Client: The target is a DsrE family protein from Halobacteria: MNAVFHLSSGDVSDWRHALANVRNLLDDDTAETDDVVLLANGDAVHLFVEGSPLSRAVRSLDGDVRCLGCRNSLSGRDIPHSKLLSNVDTVPAGVGELTRLQHDGYAYLKVP

The starting antibody Fv, numbered sequentially along each chain, is: VH: EVTLKESGPALVKPTQTLTLTCTFSGFSHKRKRINVGWIRQPPGKALEWLANINENDIFYYNPSLKNRLTISKDTSKNQVVLTMTNMDPVDTATYYCARIQSDAFAVWGQGTMVTVSS VL: DIQMTQSPSSLSASVGDRVTITCLASEDLMYKLAWYQQKPGKAPKLLIYANQVLSSGVPSRFSGSGSGTDYTLTISSLQPEDFATYYCQQYKGGPLTFGGGTKVEIK

The two are predicted to dock like this:
Amino acid sequence: MNAVFHLSSGDVSDWRHALANVRNLLDDDTAETDDVVLLANGDAVHLFVEGSPLSRAVRSLDGDVRCLGCRNSLSGRDIPHSKLLSNVDTVPAGVGELTRLQHDGYAYLKVP
Amino acid sequence: EVTLKESGPALVKPTQTLTLTCTFSGFSHKRKRINVGWIRQPPGKALEWLANINENDIFYYNPSLKNRLTISKDTSKNQVVLTMTNMDPVDTATYYCARIQSDAFAVWGQGTMVTVSS
Amino acid sequence: DIQMTQSPSSLSASVGDRVTITCLASEDLMYKLAWYQQKPGKAPKLLIYANQVLSSGVPSRFSGSGSGTDYTLTISSLQPEDFATYYCQQYKGGPLTFGGGTKVEIK
Repeated sequence: MNAVFHLSSGDVSDWRHALANVRNLLDDDTAETDDVVLLANGDAVHLFVEGSPLSRAVRSLDGDVRCLGCRNSLSGRDIPHSKLLSNVDTVPAGVGELTRLQHDGYAYLKVP
Repeated sequence: EVTLKESGPALVKPTQTLTLTCTFSGFSHKRKRINVGWIRQPPGKALEWLANINENDIFYYNPSLKNRLTISKDTSKNQVVLTMTNMDPVDTATYYCARIQSDAFAVWGQGTMVTVSS
Repeated sequence: DIQMTQSPSSLSASVGDRVTITCLASEDLMYKLAWYQQKPGKAPKLLIYANQVLSSGVPSRFSGSGSGTDYTLTISSLQPEDFATYYCQQYKGGPLTFGGGTKVEIK
């Protein structure tokens, strides 16, 4: 099964909760997951930037989770692509990717 | 960061069996899942997919090379092994292993050149 | 097998040019397409997967577009480090197949 976690909050407590939920899905022996996506748009793109308070937790997802940042949200906040963590990929529009993934049968999980 | 490196013989005689090893490293945690594919490229030619293996030892082979390929994984050594039987001069190529993420070949080894000749 | 026809096979361009490379599939790929860059003597490097997802560390001048059977890689302003051979690859089904490559050379 495939899942996409959608994070748009700028609050670090919401980031911790979202990452915990992602880990809970990965560790859940009752669910066999193939592709797990954590997609950030809006203020949540700051989670994926160098110097984020949770950057180590994000880097630990490499290989297990696709971390996707919204380029429109990054541009709107003047965040250059060079400031992103090394395991973060980008899409033109976060909501466009969410729409495409849901059409492809991904389970949508808004976090928080 | 995960890195991969291919190892094996540079020269193989026709009809011999080629064994290539892909050694991977750079995981921060033991439970890291790794899916590996093998791709080759004859000199000056396009890339050709050979085989994939996932962390659960489910394999996929290029059907044009079926019965010649065997892929296996040794997690205790962080290795994936590709065996190709009955080598022929047309099999001369650079052989790559690559980490598969979301069905794409996200990280590649440097490649190893294998020449098949008398 | 899904056949991938890549065009052109080579092109010459100057720094700053907009470059487009096309990949035609024998059937609908449903966006399951990747683009790779390869420099002489080096392994391929993933640029784009799922048609539009830019791999980490790849400059934003690279973009993927298209749908169905017709896909395009665009380099909006060619840089000296972009002179390389580019390959498309489908992973929609059957044996994984690559395009024949497009060599981008300095004019």

Consultant: Every structure and binding outcome here comes from prediction, and none from measurement.

Client: What consequence does VH N35V have for binding?

Consultant: Essentially none is predicted, so the starting design remains the parent, the best so far on which each step builds. Neither asparagine nor valine at this CDR-H1 position holds a contact with the target. A salt bridge from VH Arg31 to target Asp64 disappears at no evident cost.

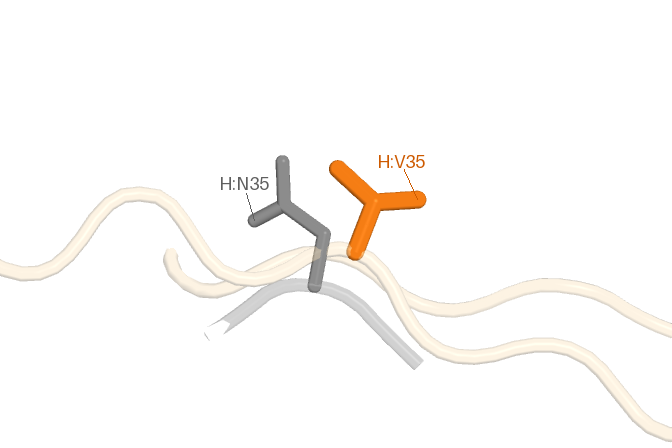
VH N35V is shown with the old side chain gray and the new one orange; target residues, blue in other close-ups, are too distant to appear. Each close-up shows one of several predicted models, with close polar atoms joined by dashes; the text counts only contacts that most of the models share.

Client: Do VH K32Y and VL S56Q together weaken binding?

Consultant: Yes, they are predicted to, and both are dropped. In the parent, VH Lys32 in CDR-H1 has no stable partner, while VL Ser56 in CDR-L2 hydrogen-bonds to the backbone of target Ser86 and, through its own backbone, to target Asp89. The variant cannot be placed reliably on the target, so neither mutation can be singled out.

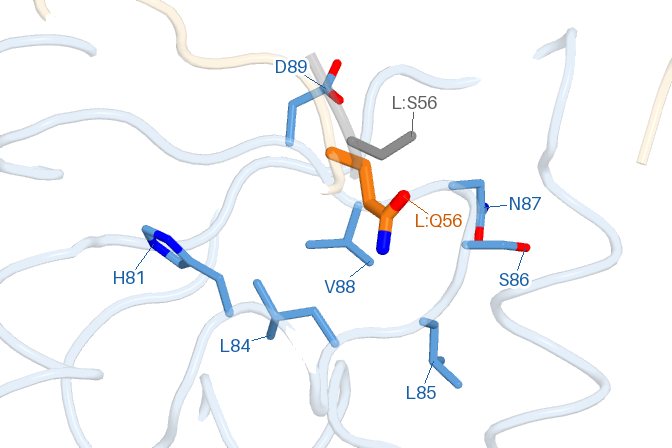
VL S56Q is shown beside target Ser86, Asn87, Asp89 and their neighbours.

Client: Does the VL L54Y variant retain less affinity than the parent?

Consultant: No, its predicted affinity is far higher, and it becomes the parent. Leucine at this CDR-L2 position offers only a backbone-to-backbone hydrogen bond with target Thr90. Tyrosine keeps that bond and also lies against target Arg71 and Pro92. Aromatic rings suit both arginine's flat charged group and proline's ring, which probably explains the gain. Meanwhile, VH Arg31 trades target Asp64 for Leu26 and Thr33.

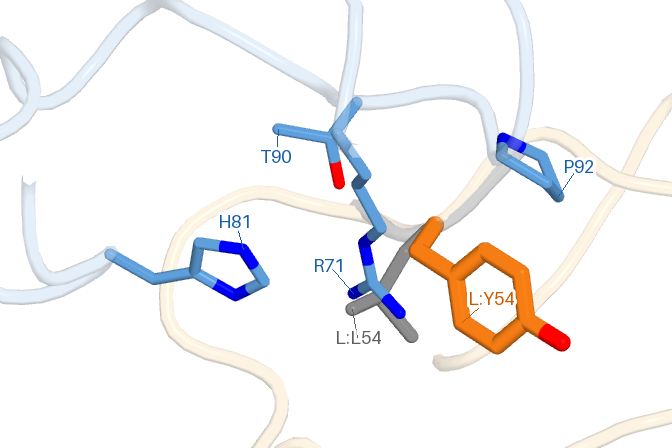
VL L54Y is shown with target Arg71, His81, Thr90 and Pro92.

Client: Following VH R99E, how does the binder compare with the parent?

Consultant: It is predicted to bind worse, so arginine stays. VH Arg99 in CDR-H3 grazes target Asp62 and Gly63, whereas glutamate makes no lasting contact. Placing a negative charge near that aspartate is plausibly unfavourable. VH Gln101 also comes away from target Arg66, although VH Lys30 gains a salt bridge with target Asp27.

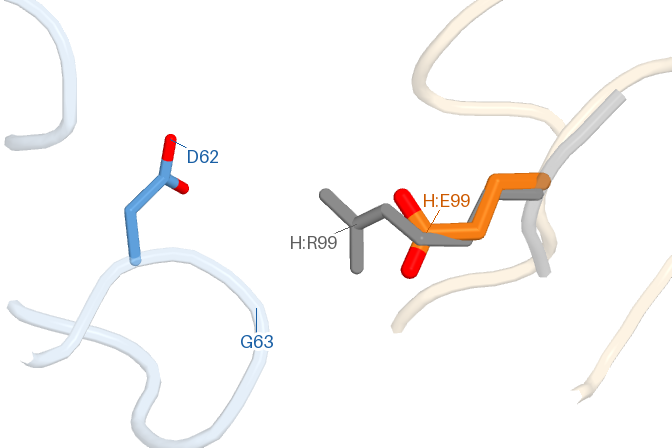
VH R99E is shown with target Asp62 and Gly63.

Client: Is VH K32M affinity-enhancing, affinity-reducing or affinity-neutral?

Consultant: Affinity-neutral in the model, and it is not kept. The lysine only brushes target Gly63 and Asp64, so little seems lost when methionine finds no partner. Nearby, VH His29 picks up target Arg23 while VH Arg31 releases target Leu26 and Thr33.

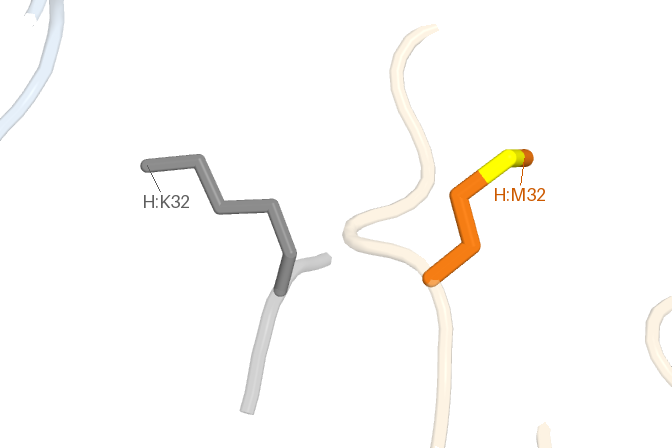
VH K32M is shown with the old binder laid onto the new pose and no target residue near enough to draw.

Client: What do VH A106R and VL L33V together do to binding?

Consultant: Predicted binding becomes stronger, and both pass into the new parent. VH Ala106 in CDR-H3 has no stable contact, but the longer, positive arginine forms a salt bridge with target Asp89. VL position 33 in CDR-L1 stays off the target with either residue. The salt bridge is the likelier cause, though this step does not separate the two mutations.

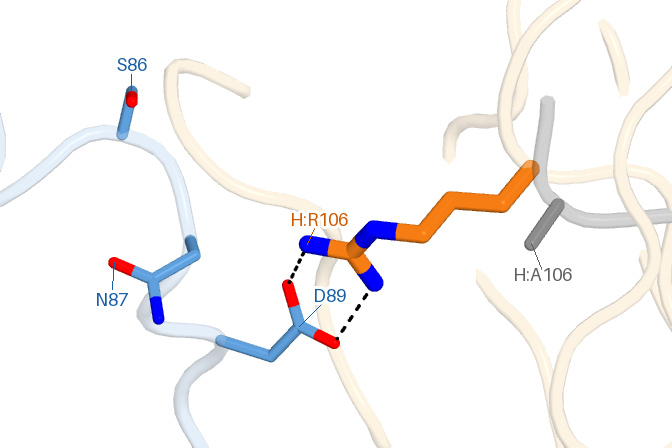
VH A106R is shown with target Ser86, Asn87 and Asp89.

Client: Does VH H29Q weaken binding?

Consultant: No, modelled binding looks unaffected, and the parent stands. VH His29 in CDR-H1 hydrogen-bonds to target Asp64, and glutamine gives that up without a replacement, suggesting that the bond contributes little.

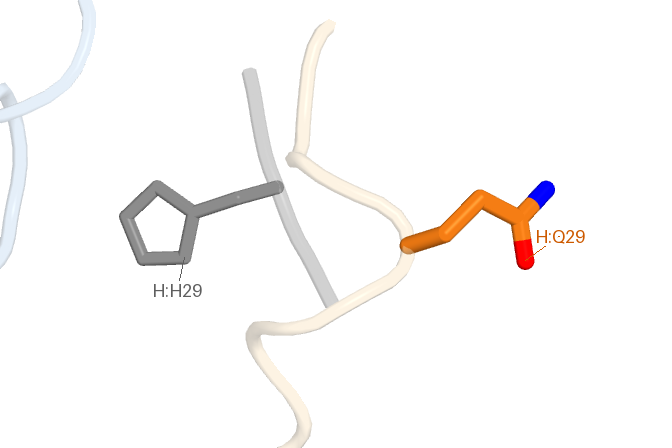
VH H29Q is shown with the old binder overlaid on the new pose and no target residue within drawing range.

Client: With VH H29R and VL Y54L, does the variant retain less affinity than the parent?

Consultant: Yes, it is predicted to retain less, and neither is kept. VH Arg29 replaces the hydrogen bond to target Asp64 with a salt bridge, but sits near the like charge of target Arg23. VL Leu54 keeps the backbone bond to target Thr90 while losing the ring's packing against target Arg71, Thr90 and Pro92. Given the earlier gain from L54Y alone, losing tyrosine is the probable cause.

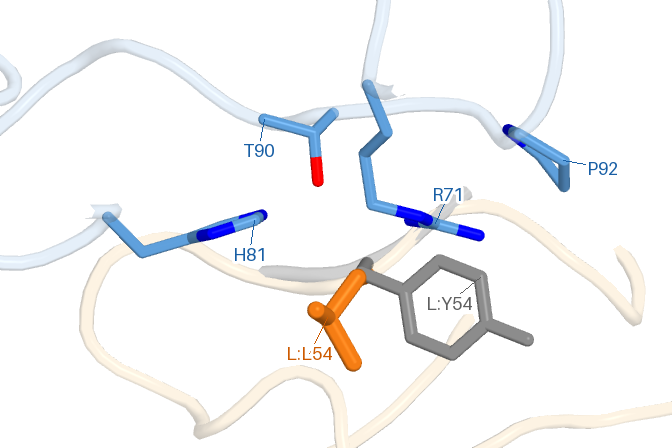
VL Y54L is shown with target Arg71, His81, Thr90 and Pro92.

Client: Following VL V53K, how does binding compare with the parent's?

Consultant: It is predicted to be far worse, so valine stays. VL Val53 in CDR-L2 rests against Val91 on a target strand. Lysine keeps that contact and adds a salt bridge with target Glu97, but brings its charge close to target Arg66, which loses its packing with VL Tyr49. Repulsion and extra length may outweigh the new bridge.

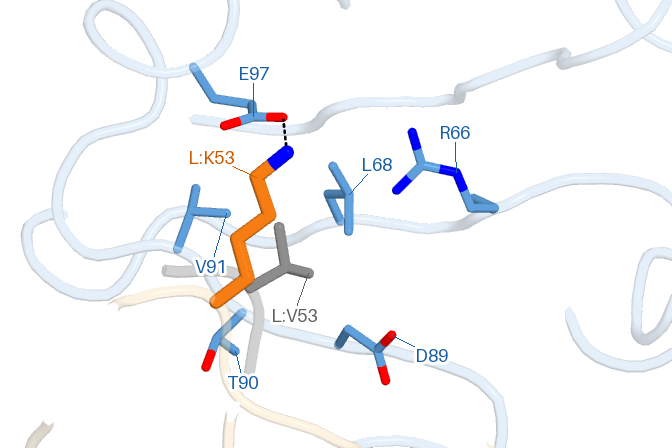
VL V53K is shown among target residues including Arg66, Val91 and Glu97.

Client: How would you categorise the effect of VL Y54S on affinity?

Consultant: As strongly affinity-reducing in the prediction, so tyrosine stays. Serine preserves the backbone bond to target Thr90 but none of the packing against target Arg71, Thr90 and Pro92. The salt bridge from VH Arg99 to target Asp62 also goes. With both serine and leucine falling short, the ring appears to be what matters.

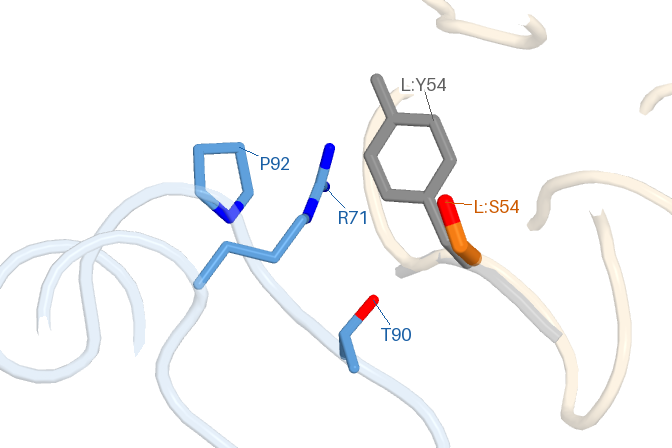
VL Y54S is shown with target Arg71, Thr90 and Pro92.

Client: What consequence does VL V53L have?

Consultant: Computed binding becomes much weaker, and the parent is retained. Leucine touches target Val91 as valine does and extends to target Glu97, while VH Glu55 ends up near the like charge of target Asp34. These contacts do not readily explain so large a loss. Since uncharged leucine suffers as lysine does, the site may have room only for a compact residue.

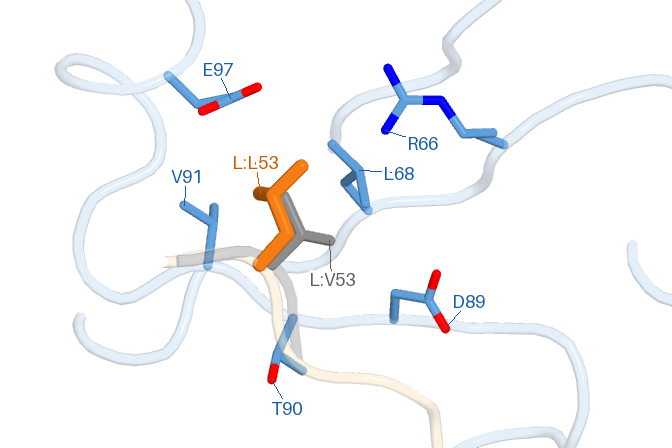
VL V53L is shown among target residues including Leu68, Val91 and Glu97.

Client: Does combining VH S28Y with VL Y49L weaken binding?

Consultant: Yes, according to the prediction, and neither is carried forward. VH position 28 in CDR-H1 touches target Ser60 with either side chain. The framework residue VL Tyr49 lies against target Arg66 and Asp89 and hydrogen-bonds to the latter, all of which leucine loses. VH Ser102 also loses its hydrogen bond to target Arg66. The missing ring and hydroxyl look responsible, but the mutations are not tested separately.

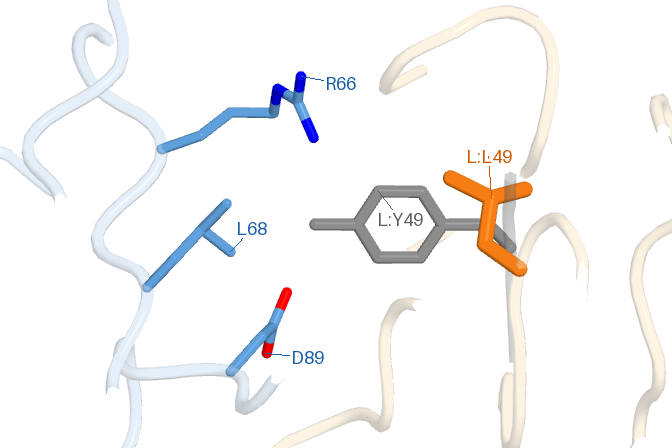
VL Y49L is shown with target Arg66, Leu68 and Asp89.

Client: Does the VH S102L variant hold less affinity than the parent?

Consultant: No, it is expected to hold more, and it becomes the parent. Serine at this CDR-H3 position touches and hydrogen-bonds to target Arg66. Leucine gives up the bond but packs against both Asp35 and Arg66 on the target's strands. Charged side chains have carbon stems too, and covering them may be worth more than one hydrogen bond.

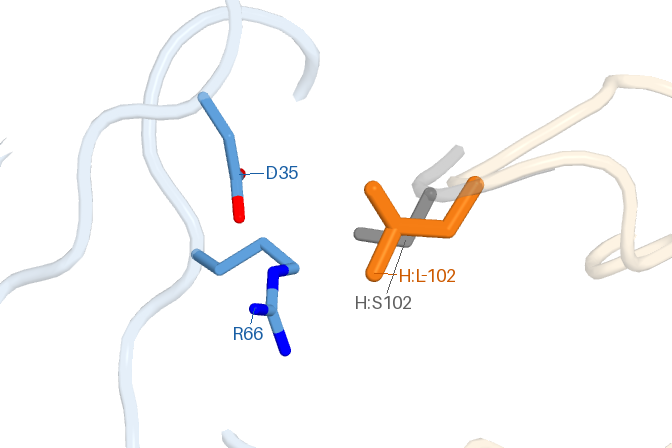
VH S102L is shown with target Asp35 and Arg66.

Client: After VL Q52Y, how does the binder compare with the parent?

Consultant: It binds comparably in the model, so glutamine stays. This CDR-L2 residue leans on target Pro92 as glutamine and on target Arg100 as tyrosine, apparently an even exchange.

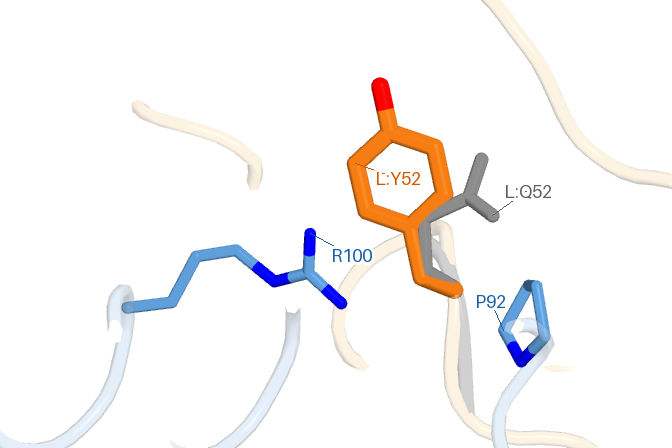
VL Q52Y is shown with target Pro92 and Arg100.

Client: Is the pair VL Q52D and VL Y54L affinity-enhancing, affinity-reducing or affinity-neutral?

Consultant: It is predicted to be sharply affinity-reducing, and both are dropped. VL Asp52 still touches target Pro92 and gains a salt bridge with target Arg100 and a backbone hydrogen bond to target Arg71, but lies near negative target Glu97. VL Leu54 again forfeits the ring's packing. That loss probably weighs heavily, though the aspartate's own effect is unresolved.

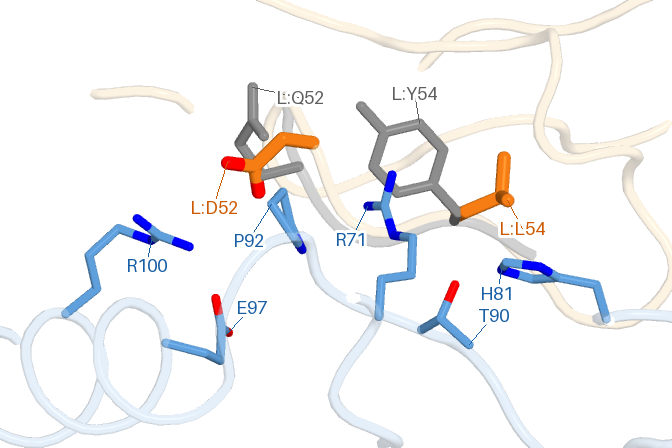
VL Q52D and Y54L are shown with target residues including Arg71, Pro92, Glu97 and Arg100.

Client: What does VH K32R do to binding?

Consultant: Predicted binding is about unchanged, and lysine stays. In this parent, VH Lys32 touches target Asp62 and hydrogen-bonds to its backbone, while arginine makes no persistent contact. New contacts from VH Arg33 to target Asp64 and from VL Tyr49 to target Arg66 may compensate, or the position may simply matter little, as methionine also suggests.

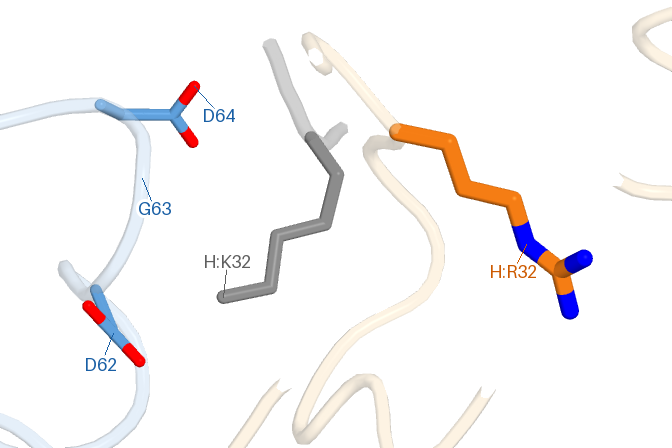
VH K32R is shown with target Asp62, Gly63 and Asp64.

Client: Does VH L102Y weaken binding?

Consultant: Yes, in the model it does, so leucine stays. Tyrosine still meets target Arg66 and hydrogen-bonds to the backbone of target Val65, but loses target Asp35. VH Arg33 also loses its bonds to the backbone of target Thr33 and Asp34, and VH Gln101 leaves target Arg66. The larger ring may unsettle its neighbours.

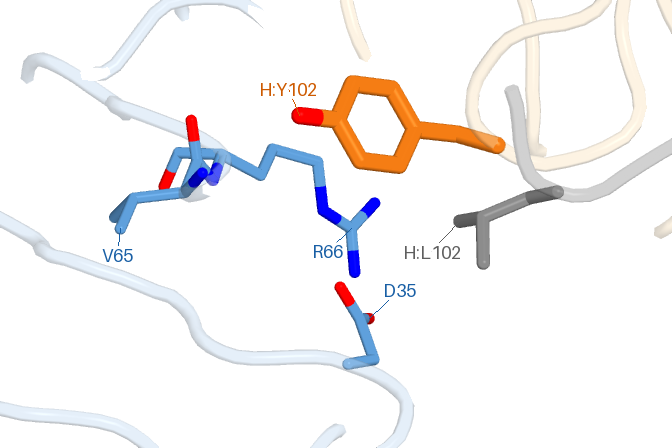
VH L102Y is shown with target Asp35, Val65 and Arg66.

Client: Does the variant with VH R33L and VL V53T retain less affinity than the parent?

Consultant: Yes, far less by prediction, and neither is kept. VH Arg33 in CDR-H1 hydrogen-bonds to target Thr33, Asp34 and Asp64, a network that vanishes with leucine. VL Thr53 still touches target Val91, but puts a hydroxyl where valine has a methyl group. The binder shifts on the target, and VL Tyr54 loses its packing against target Thr90. Either mutation, or both, could be responsible.

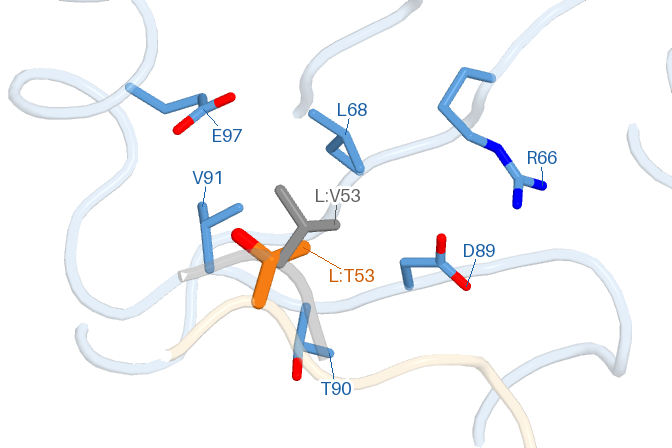
VL V53T is shown among target residues including Thr90, Val91 and Glu97.

Client: Which design comes out best overall?

Consultant: The one carrying VH S102L and A106R with VL L33V and L54Y. It is predicted to bind far better than the start, and its interface is modelled with confidence: VH: EVTLKESGPALVKPTQTLTLTCTFSGFSHKRKRINVGWIRQPPGKALEWLANINENDIFYYNPSLKNRLTISKDTSKNQVVLTMTNMDPVDTATYYCARIQLDAFRVWGQGTMVTVSS VL: DIQMTQSPSSLSASVGDRVTITCLASEDLMYKVAWYQQKPGKAPKLLIYANQVYSSGVPSRFSGSGSGTDYTLTISSLQPEDFATYYCQQYKGGPLTFGGGTKVEIK

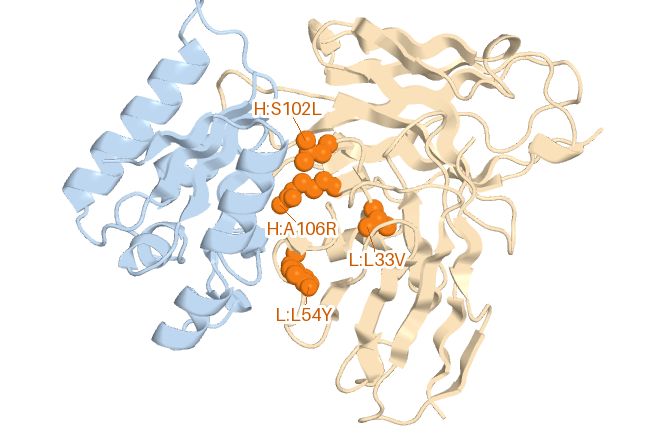
The whole final complex is shown with the target pale blue, the binder pale orange and side chains that differ from the start as orange spheres.

Client: What does this target want from a binder?

Consultant: The predictions favour CDR-L2 lying along the target strand from Asp89 to Val91. The clearest preferences are tyrosine at VL 54, whose ring covers target Arg71 and Pro92, and compact, nonpolar valine at VL 53 against target Val91. In CDR-H3, they favour a medium-sized aliphatic residue at VH 102 across target Asp35 and Arg66, and arginine over glutamate at VH 99 beside target Asp62.

With less certainty, because the evidence comes from paired mutations, they favour VH Arg106, VL Tyr49 and VL Ser56 around target Asp89, and VH Arg33 against the target loop at Thr33 and Asp34. VH 29, 32 and 35 and VL 52 tolerate the single mutations tried.

The predictions argue against longer side chains at VL 53, leucine or serine at VL 54, a bulky ring at VH 102 and a negative charge at VH 99. They also caution against accepting a new salt bridge at the price of established packing or a like charge nearby.